A tyrosine, set between a short loop and a run of leucines, marks the binding site on this DUF3349 domain-containing protein from Actinomycetes. Around it lie helices rich in greasy side chains, bordered by arginines and aspartates. The binder is a 63-residue minibinder that presents two helices to this surface.

Target sequence: MDRPVFMANLMTWLRAGYPDGVPERDYQPLLALLRRQLSDEEVKDVARQLISGAREHGDDAAISRVDVGVLVTKYTDGVPSESDLRRVQERLEKKGWPLHDAR

Starting binder: PSKEEEIRAAERVAENARRRYVELKRRVEERGEATEEERERLAELLMTFLITNLYIQILLAEN

Co-folded model of the target and the binder:
């Protein structure tokens, strides 16, 4: 997988579905949908690249250590409702990328 | 780096992206419209947040 093309496609898709930004209540459903679409290796490759870039530019120096633990727990342990998933999925499918089972 | 160090680095990047995203979104809402550069930056920040959160989920599940 070409990682820069992959990220650009996701960014284009998110901008099309959420031109004014994603409200916080949609973060968890969006994470759940993305997890269905992305392999573990794709996520690891892109994440390592993002973290390496942040270190090289010092972008991670301005973060509060206290908030990080709370945020991770809040967004990684929840199960979104079926209505929230459908709303987010419909919003994204309107722009040409249906998130569905690959059977 | 150790798995714990990777998780902490990912947590820092994710929180930084989230804070910048929320702040930029708030500024855009106050003006009533985003420029194209701001729309691109919003997408970049959100994507960084989502990908690093997924990475953390994967690393935690391996323990």
């Amino acid at each position: 997988m070409d990682r820069p093309v992959f990220m650009a496609n996701l960014m284009t898709w998110l901008r099309a579905g959420y031109p004014d930004g994603v409200p916080e209540r949609d973060y968890q459903p969006l994470l759940a949908l993305l997890r269905r679409q992305l392999s573990d290796e794709e996520v690891k490759d892109v994440a390592r690249q993002l973290i390496s870039g942040a270190r090289e530019h010092g972008d991670d120096a301005a973060i509060s250590r206290v908030d990080v633990g709370v945020l991770v727990t809040k967004y990684t342990d929840g199960v979104p409702s079926e209505s929230d998933l459908r709303r987010v999925q419909e919003r994204l499918e309107k722009k040409g990328w249906p998130l569905h089972d690959a059977r | 780096p150790s798995k714990e160090e990777e998780i902490r680095a990912a947590e820092r990047v994710a929180e930084n992206a989230r804070r910048r995203y929320v702040e930029l979104k708030r500024r855009v809402e106050e003006r009533g419209e985003a420029t194209e550069e701001e729309r691109e930056r919003l997408a970049e920040l959100l994507m960084t947040f989502l990908i690093t959160n997924l990475y953390i989920q994967i690393l935690l599940a391996e323990n």

All the structures and binding effects described here come from computation, and none is measured in a lab. Each step mutates the working design, the best one so far, and is compared with it.

What does R19→I do on the binder's first helix? The design ranks about the same. The arginine only grazes target S64, and the isoleucine only grazes target I63. Neither seems to contribute much, and R19 stays.

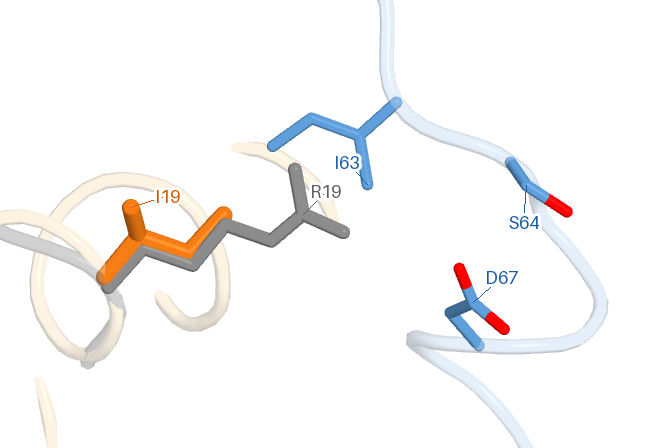
R19→I near target I63, S64 and D67, with the old side chain in gray, the new one in orange and target residues in blue. Throughout, dashed lines are the polar contacts of just the one model drawn; the text goes by what most predictions agree on, which may be fewer bonds.

How does L54→M fare on the second helix? Predicted binding is essentially unchanged. The leucine rests against target L31, L34, R35 and V43, and methionine keeps all four while reaching L38. Either flexible, greasy side chain appears to suit this patch, and the working design keeps leucine.

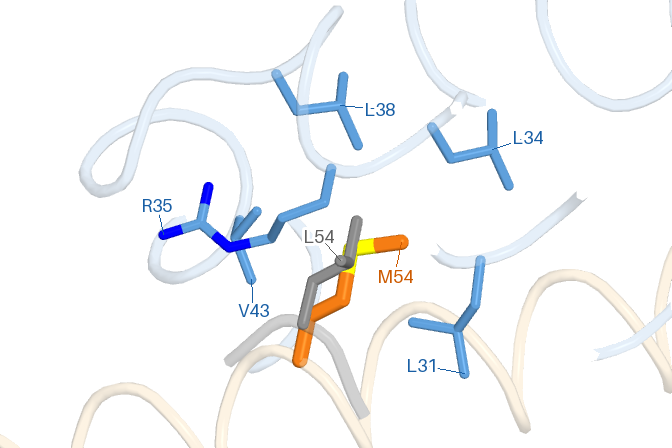
L54→M among target L31, L34, R35, L38 and V43.

What happens with R12→T, N16→L, E40→K and I58→E together? The result ranks far worse and is dropped. Binder E58 still lies against target D40 and V43, but now puts a negative charge beside that aspartate. Binder L16 cannot make the asparagine's hydrogen bond to the backbone of target D59, and the salt bridge from binder E62 to target K44 disappears. T12 and K40 hardly reach the target. Charge repulsion is a plausible culprit, though no mutation is tested alone.

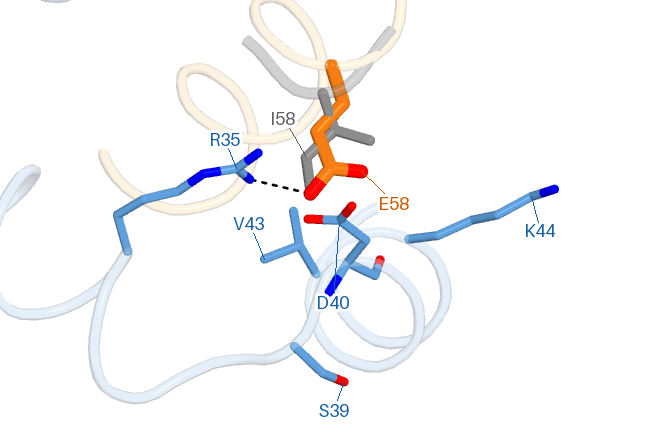
I58→E beside target R35, D40, V43 and K44.

And N53→L by itself? This design is predicted to bind better and becomes the working design. The asparagine only brushes target L31, V72, Y75 and T76, whereas leucine settles against V72. A nonpolar side chain probably suits that valine, although contacts also shift along the first helix, where binder R12 now meets target D60 and A62.

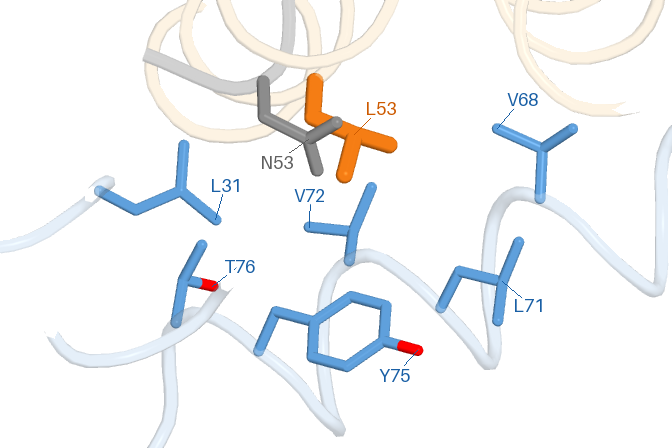
N53→L with target L31, V72, Y75 and T76.

Where do R12→E, N16→K, E36→F and I58→V lead? To a design that ranks worse, so none is kept. Binder R12 and N16 give up hydrogen bonds to the backbones of target D60 and D59, and F36 cannot replace the glutamate's salt bridge with target R15. The shorter V58 holds on to target D40 and V43 but trades R35 for K44. The lost polar contacts may together account for the decline.

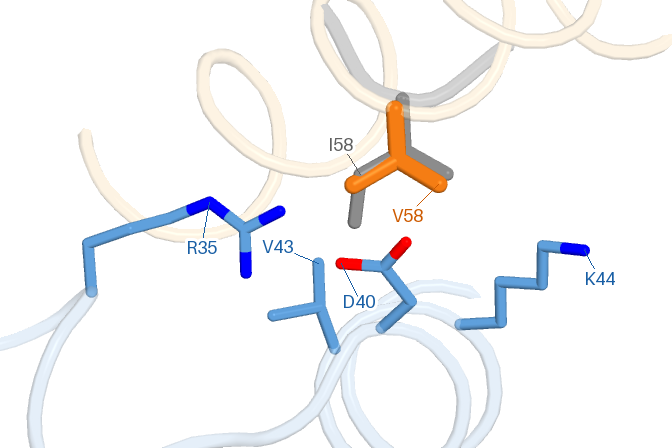
I58→V next to target R35, D40, V43 and K44.

What comes of F49→L? The ranking hardly moves. The phenylalanine lies against target Y27 and Y75, while leucine finds no lasting partner. Nearby binder residues 47, 48 and 51 pick up contacts, which may compensate. F49 stays, but its ring looks dispensable.

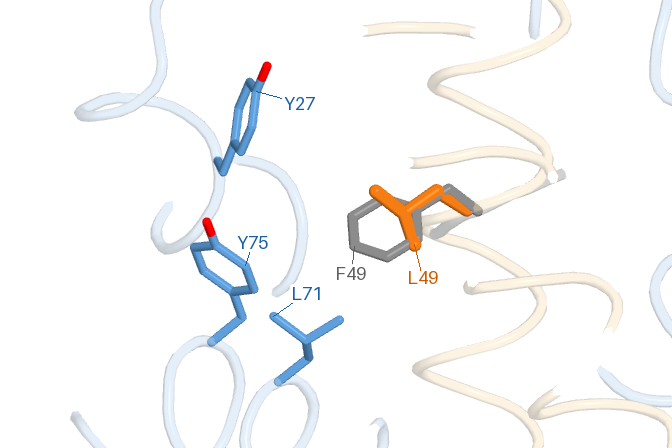
F49→L near target Y27, L71 and Y75.

How do E40→W, I51→W and Q57→Y work as a set? Predicted binding gets worse, and the set is discarded. Binder W51 keeps the isoleucine's contacts with target V46, A47 and L50, adds F6, M7, L10, L38 and V43, and hydrogen bonds to the V43 backbone. W40 leans on target M11 and R15, and Y57 adds target R35. These gains don't explain the result. The large rings may crowd the fit, as binder L50 loses touch with target L34.

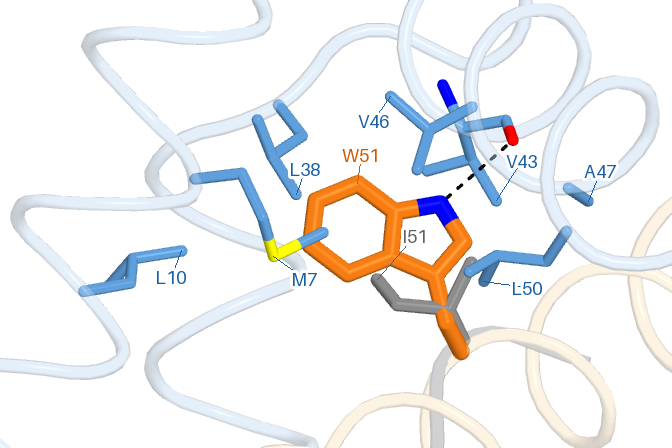
I51→W among target M7, L10, V43, V46, A47 and L50.

What about A10→I, Y21→W, K25→T and L54→F? This combination ranks far worse and goes no further. Binder W21 touches target Y27 but loses the tyrosine's hydrogen bond to the V22 backbone, and T25 lets go of neighboring target G21. F54 keeps target R35 and V43 but loses L31, while I10 gains target A47 and I51. A looser hold on the target's loop and a poorly seated ring at 54 could both contribute.

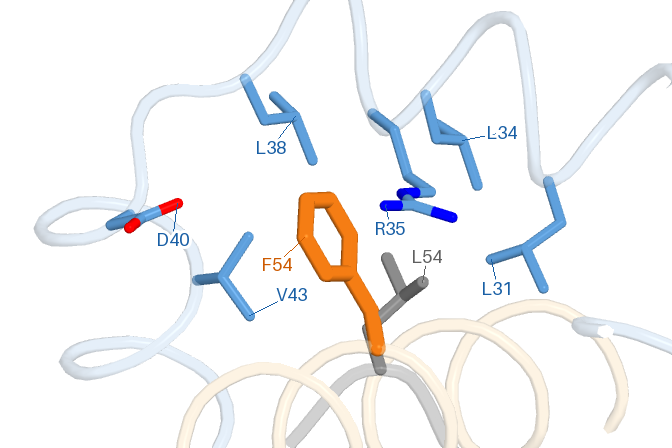
L54→F with target L31, L34, R35 and V43.

What follows from A10→G, E33→V and L53→R? The binder is predicted to bind worse, so the working design stands. R53 abandons target V72 and only skims Q28, and binder I56 loses V72 too. Positions 10 and 33 have little contact before or after. A long, charged side chain may be unwelcome on this greasy patch, and glycine could also weaken the first helix.

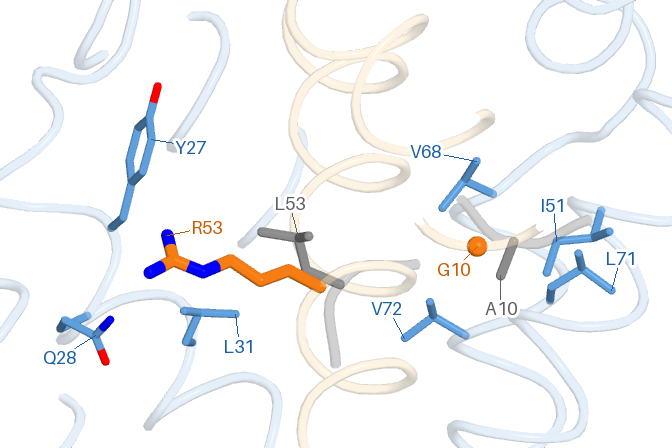
L53→R and A10→G, with target Q28, L31, I51 and V72.

How does the design respond to K25→Y, E36→Y, A43→V and E62→A? It ranks much as before, and nothing is carried forward. Binder Y25 extends from target G21 to V22 and P23, and binder V43 adds target L14 to M11 and R15. Meanwhile positions 36 and 62 lose their salt bridges with target R15 and K44. Either the gains offset the losses, or these bridges matter little.

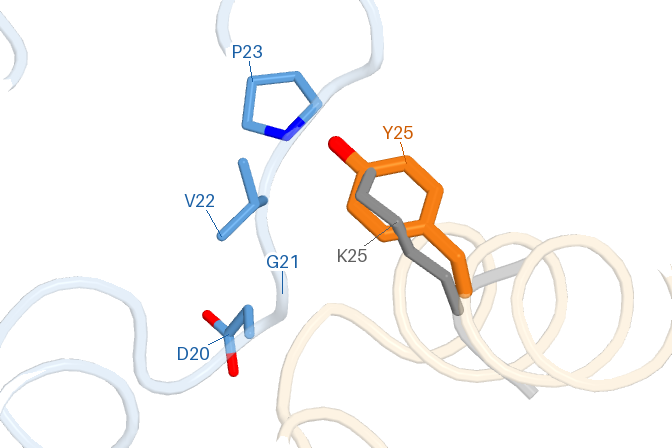
K25→Y along target D20, G21, V22 and P23.

Does L42→M change anything? Very little, as far as predicted binding goes. Both side chains rest on target D20 in the loop, so methionine's extra reach finds no new partner. Leucine remains.

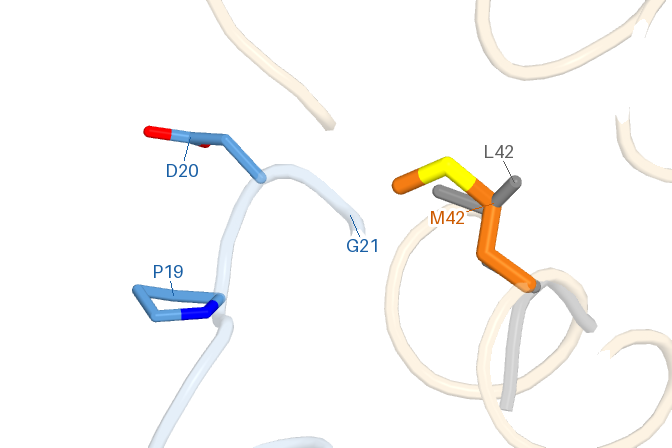
L42→M beside target P19, D20 and G21.

What is the effect of Y21→H, L46→M and L60→R? The design ranks better, and all three enter the working design. Binder H21 preserves the hydrogen bond to the backbone of target V22 and also nestles against G21 and V22. M46 keeps target V22 and Y27 and reaches L14. R60 just grazes target G69 and V72, where leucine had no steady contact. A closer fit around the loop is a reasonable explanation, but the credit belongs to the group.

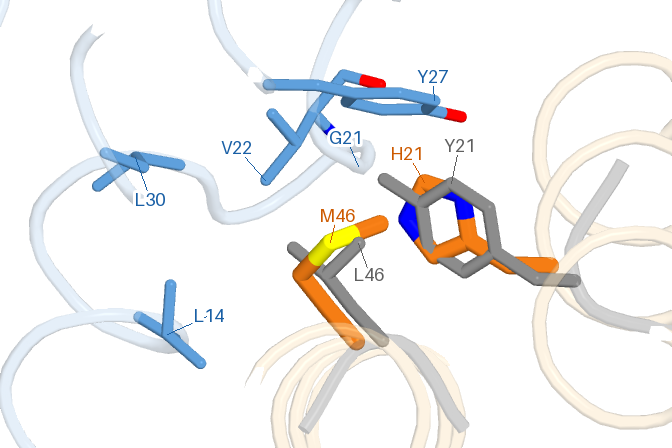
L46→M and Y21→H with target L14, G21, V22 and Y27.

What does R18→H bring? No real change in rank. The arginine lies against target L71, while histidine instead touches and hydrogen bonds to target Y27. Binder N16 loses its hydrogen bond to target D59, so one bond may simply replace another. R18 is retained.

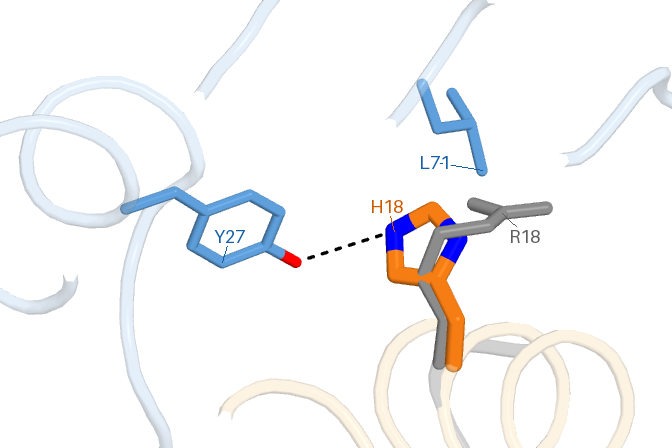
R18→H near target Y27 and L71.

How do K25→R, T52→Q and Y55→F perform together? Predicted binding stays about level, and they are set aside. Binder R25 covers target G21, V22 and P23 just as lysine does. Q52 reaches farther than threonine, lying on target A47 and I51 and hydrogen bonding to the A47 backbone. F55 keeps the tyrosine's partners and adds target R48. Elsewhere, binder F49 and L53 both lose target Y75, perhaps canceling the gains.

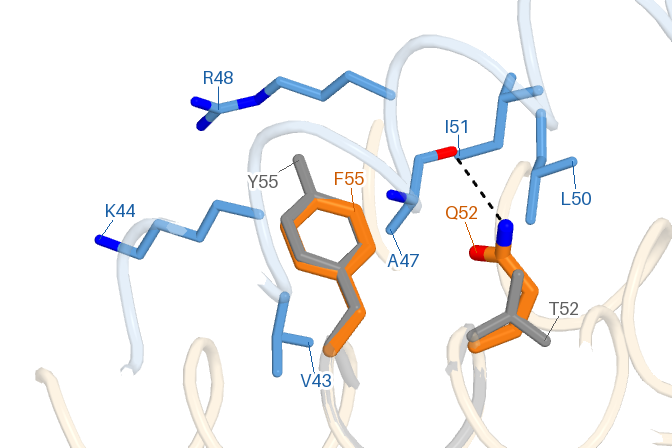
Y55→F and T52→Q with target K44, A47, R48 and I51.

And K25→R and T52→Q combined with E40→D and L53→N? This version is predicted to bind better and takes over as the working design. R25 and Q52 make the same contacts as in the previous step. Binder D40 forms a salt bridge with target R15, which the longer glutamate scarcely touches. N53, the starting residue restored, rests on target L31 and T76 in place of leucine's L31, V72 and Y75. The new salt bridge is an appealing explanation, but it is never isolated. Leucine's earlier advantage at 53 may depend on its surroundings.

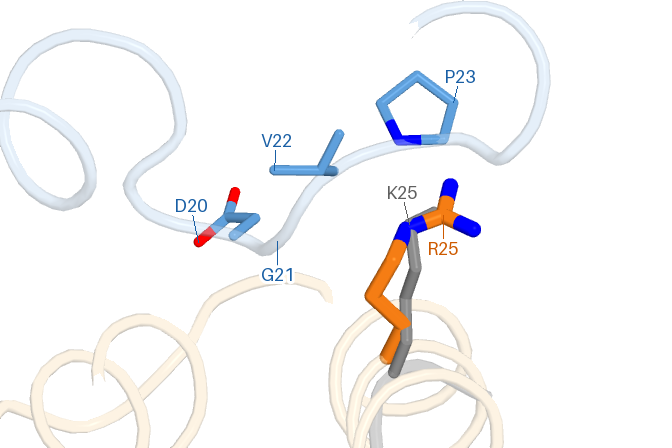
K25→R along target D20, G21, V22 and P23.

What happens with L50→W? The design ranks worse, and leucine stays. Binder L50 sits among target L14, L30, L31 and L34. Tryptophan keeps those, adds target W13 and hydrogen bonds to the backbone of target Y27. The contacts alone don't explain the decline, but the rigid double ring is probably too bulky for a pocket that leucine already fills.

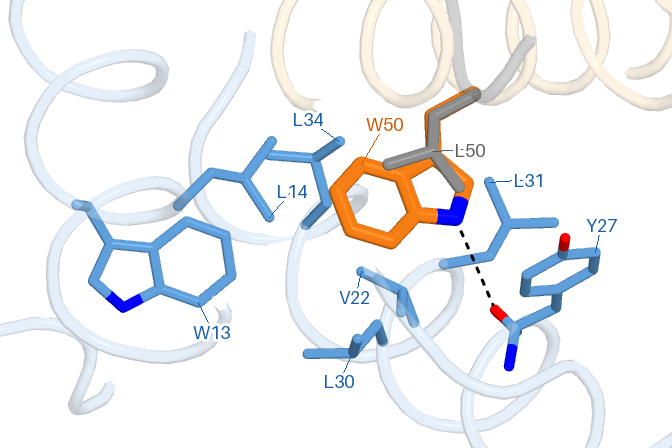
L50→W among target W13, L14, Y27, L30, L31 and L34.

The best design overall is the one produced by K25→R, E40→D, T52→Q and L53→N. It ranks far better than the start, and its interface is predicted with confidence. Its net mutations are Y21→H, K25→R, E40→D, L46→M, T52→Q and L60→R.

Final binder: PSKEEEIRAAERVAENARRRHVELRRRVEERGEATEEERDRLAELMMTFLIQNLYIQILRAEN

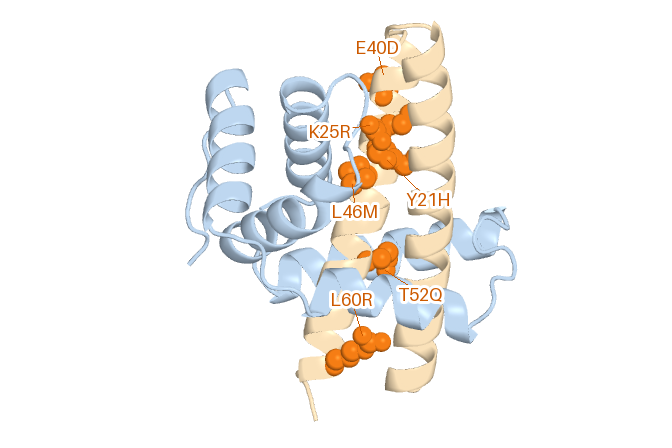
The final complex, with the target in pale blue, the binder in pale orange and the side chains that differ from the start as orange spheres.

For this target, the predictions favor a core of medium-sized, greasy side chains on the binder's second helix. M46 and M47 cover target M7, L10, L14 and Y27, L50 fills the leucine pocket, I51 meets target V46, A47 and L50, and L54 lies on target L31, L34 and V43. Methionine also serves at 54. Position 53 accommodates leucine or asparagine, depending on context, and the aromatic ring at 49 appears optional.

Around that core, the favored design reaches the target's backbone with polar side chains: N16 to target D59, H21 to V22 and Q52 to A47. It also has a long side chain at 25 along the loop, and acids at 36 and 40 facing target R15. Most of these are tested only in groups, so their individual worth is uncertain.

The clearest thing to avoid is tryptophan at binder position 50. With less certainty, the predictions also disfavor large rings at 51 and 54, arginine at 53, an acid at 58 beside target D40, and losing the backbone hydrogen bonds together with neighboring contacts. Side chains that fit the available space tend to fare better here than ones that simply touch more of the target.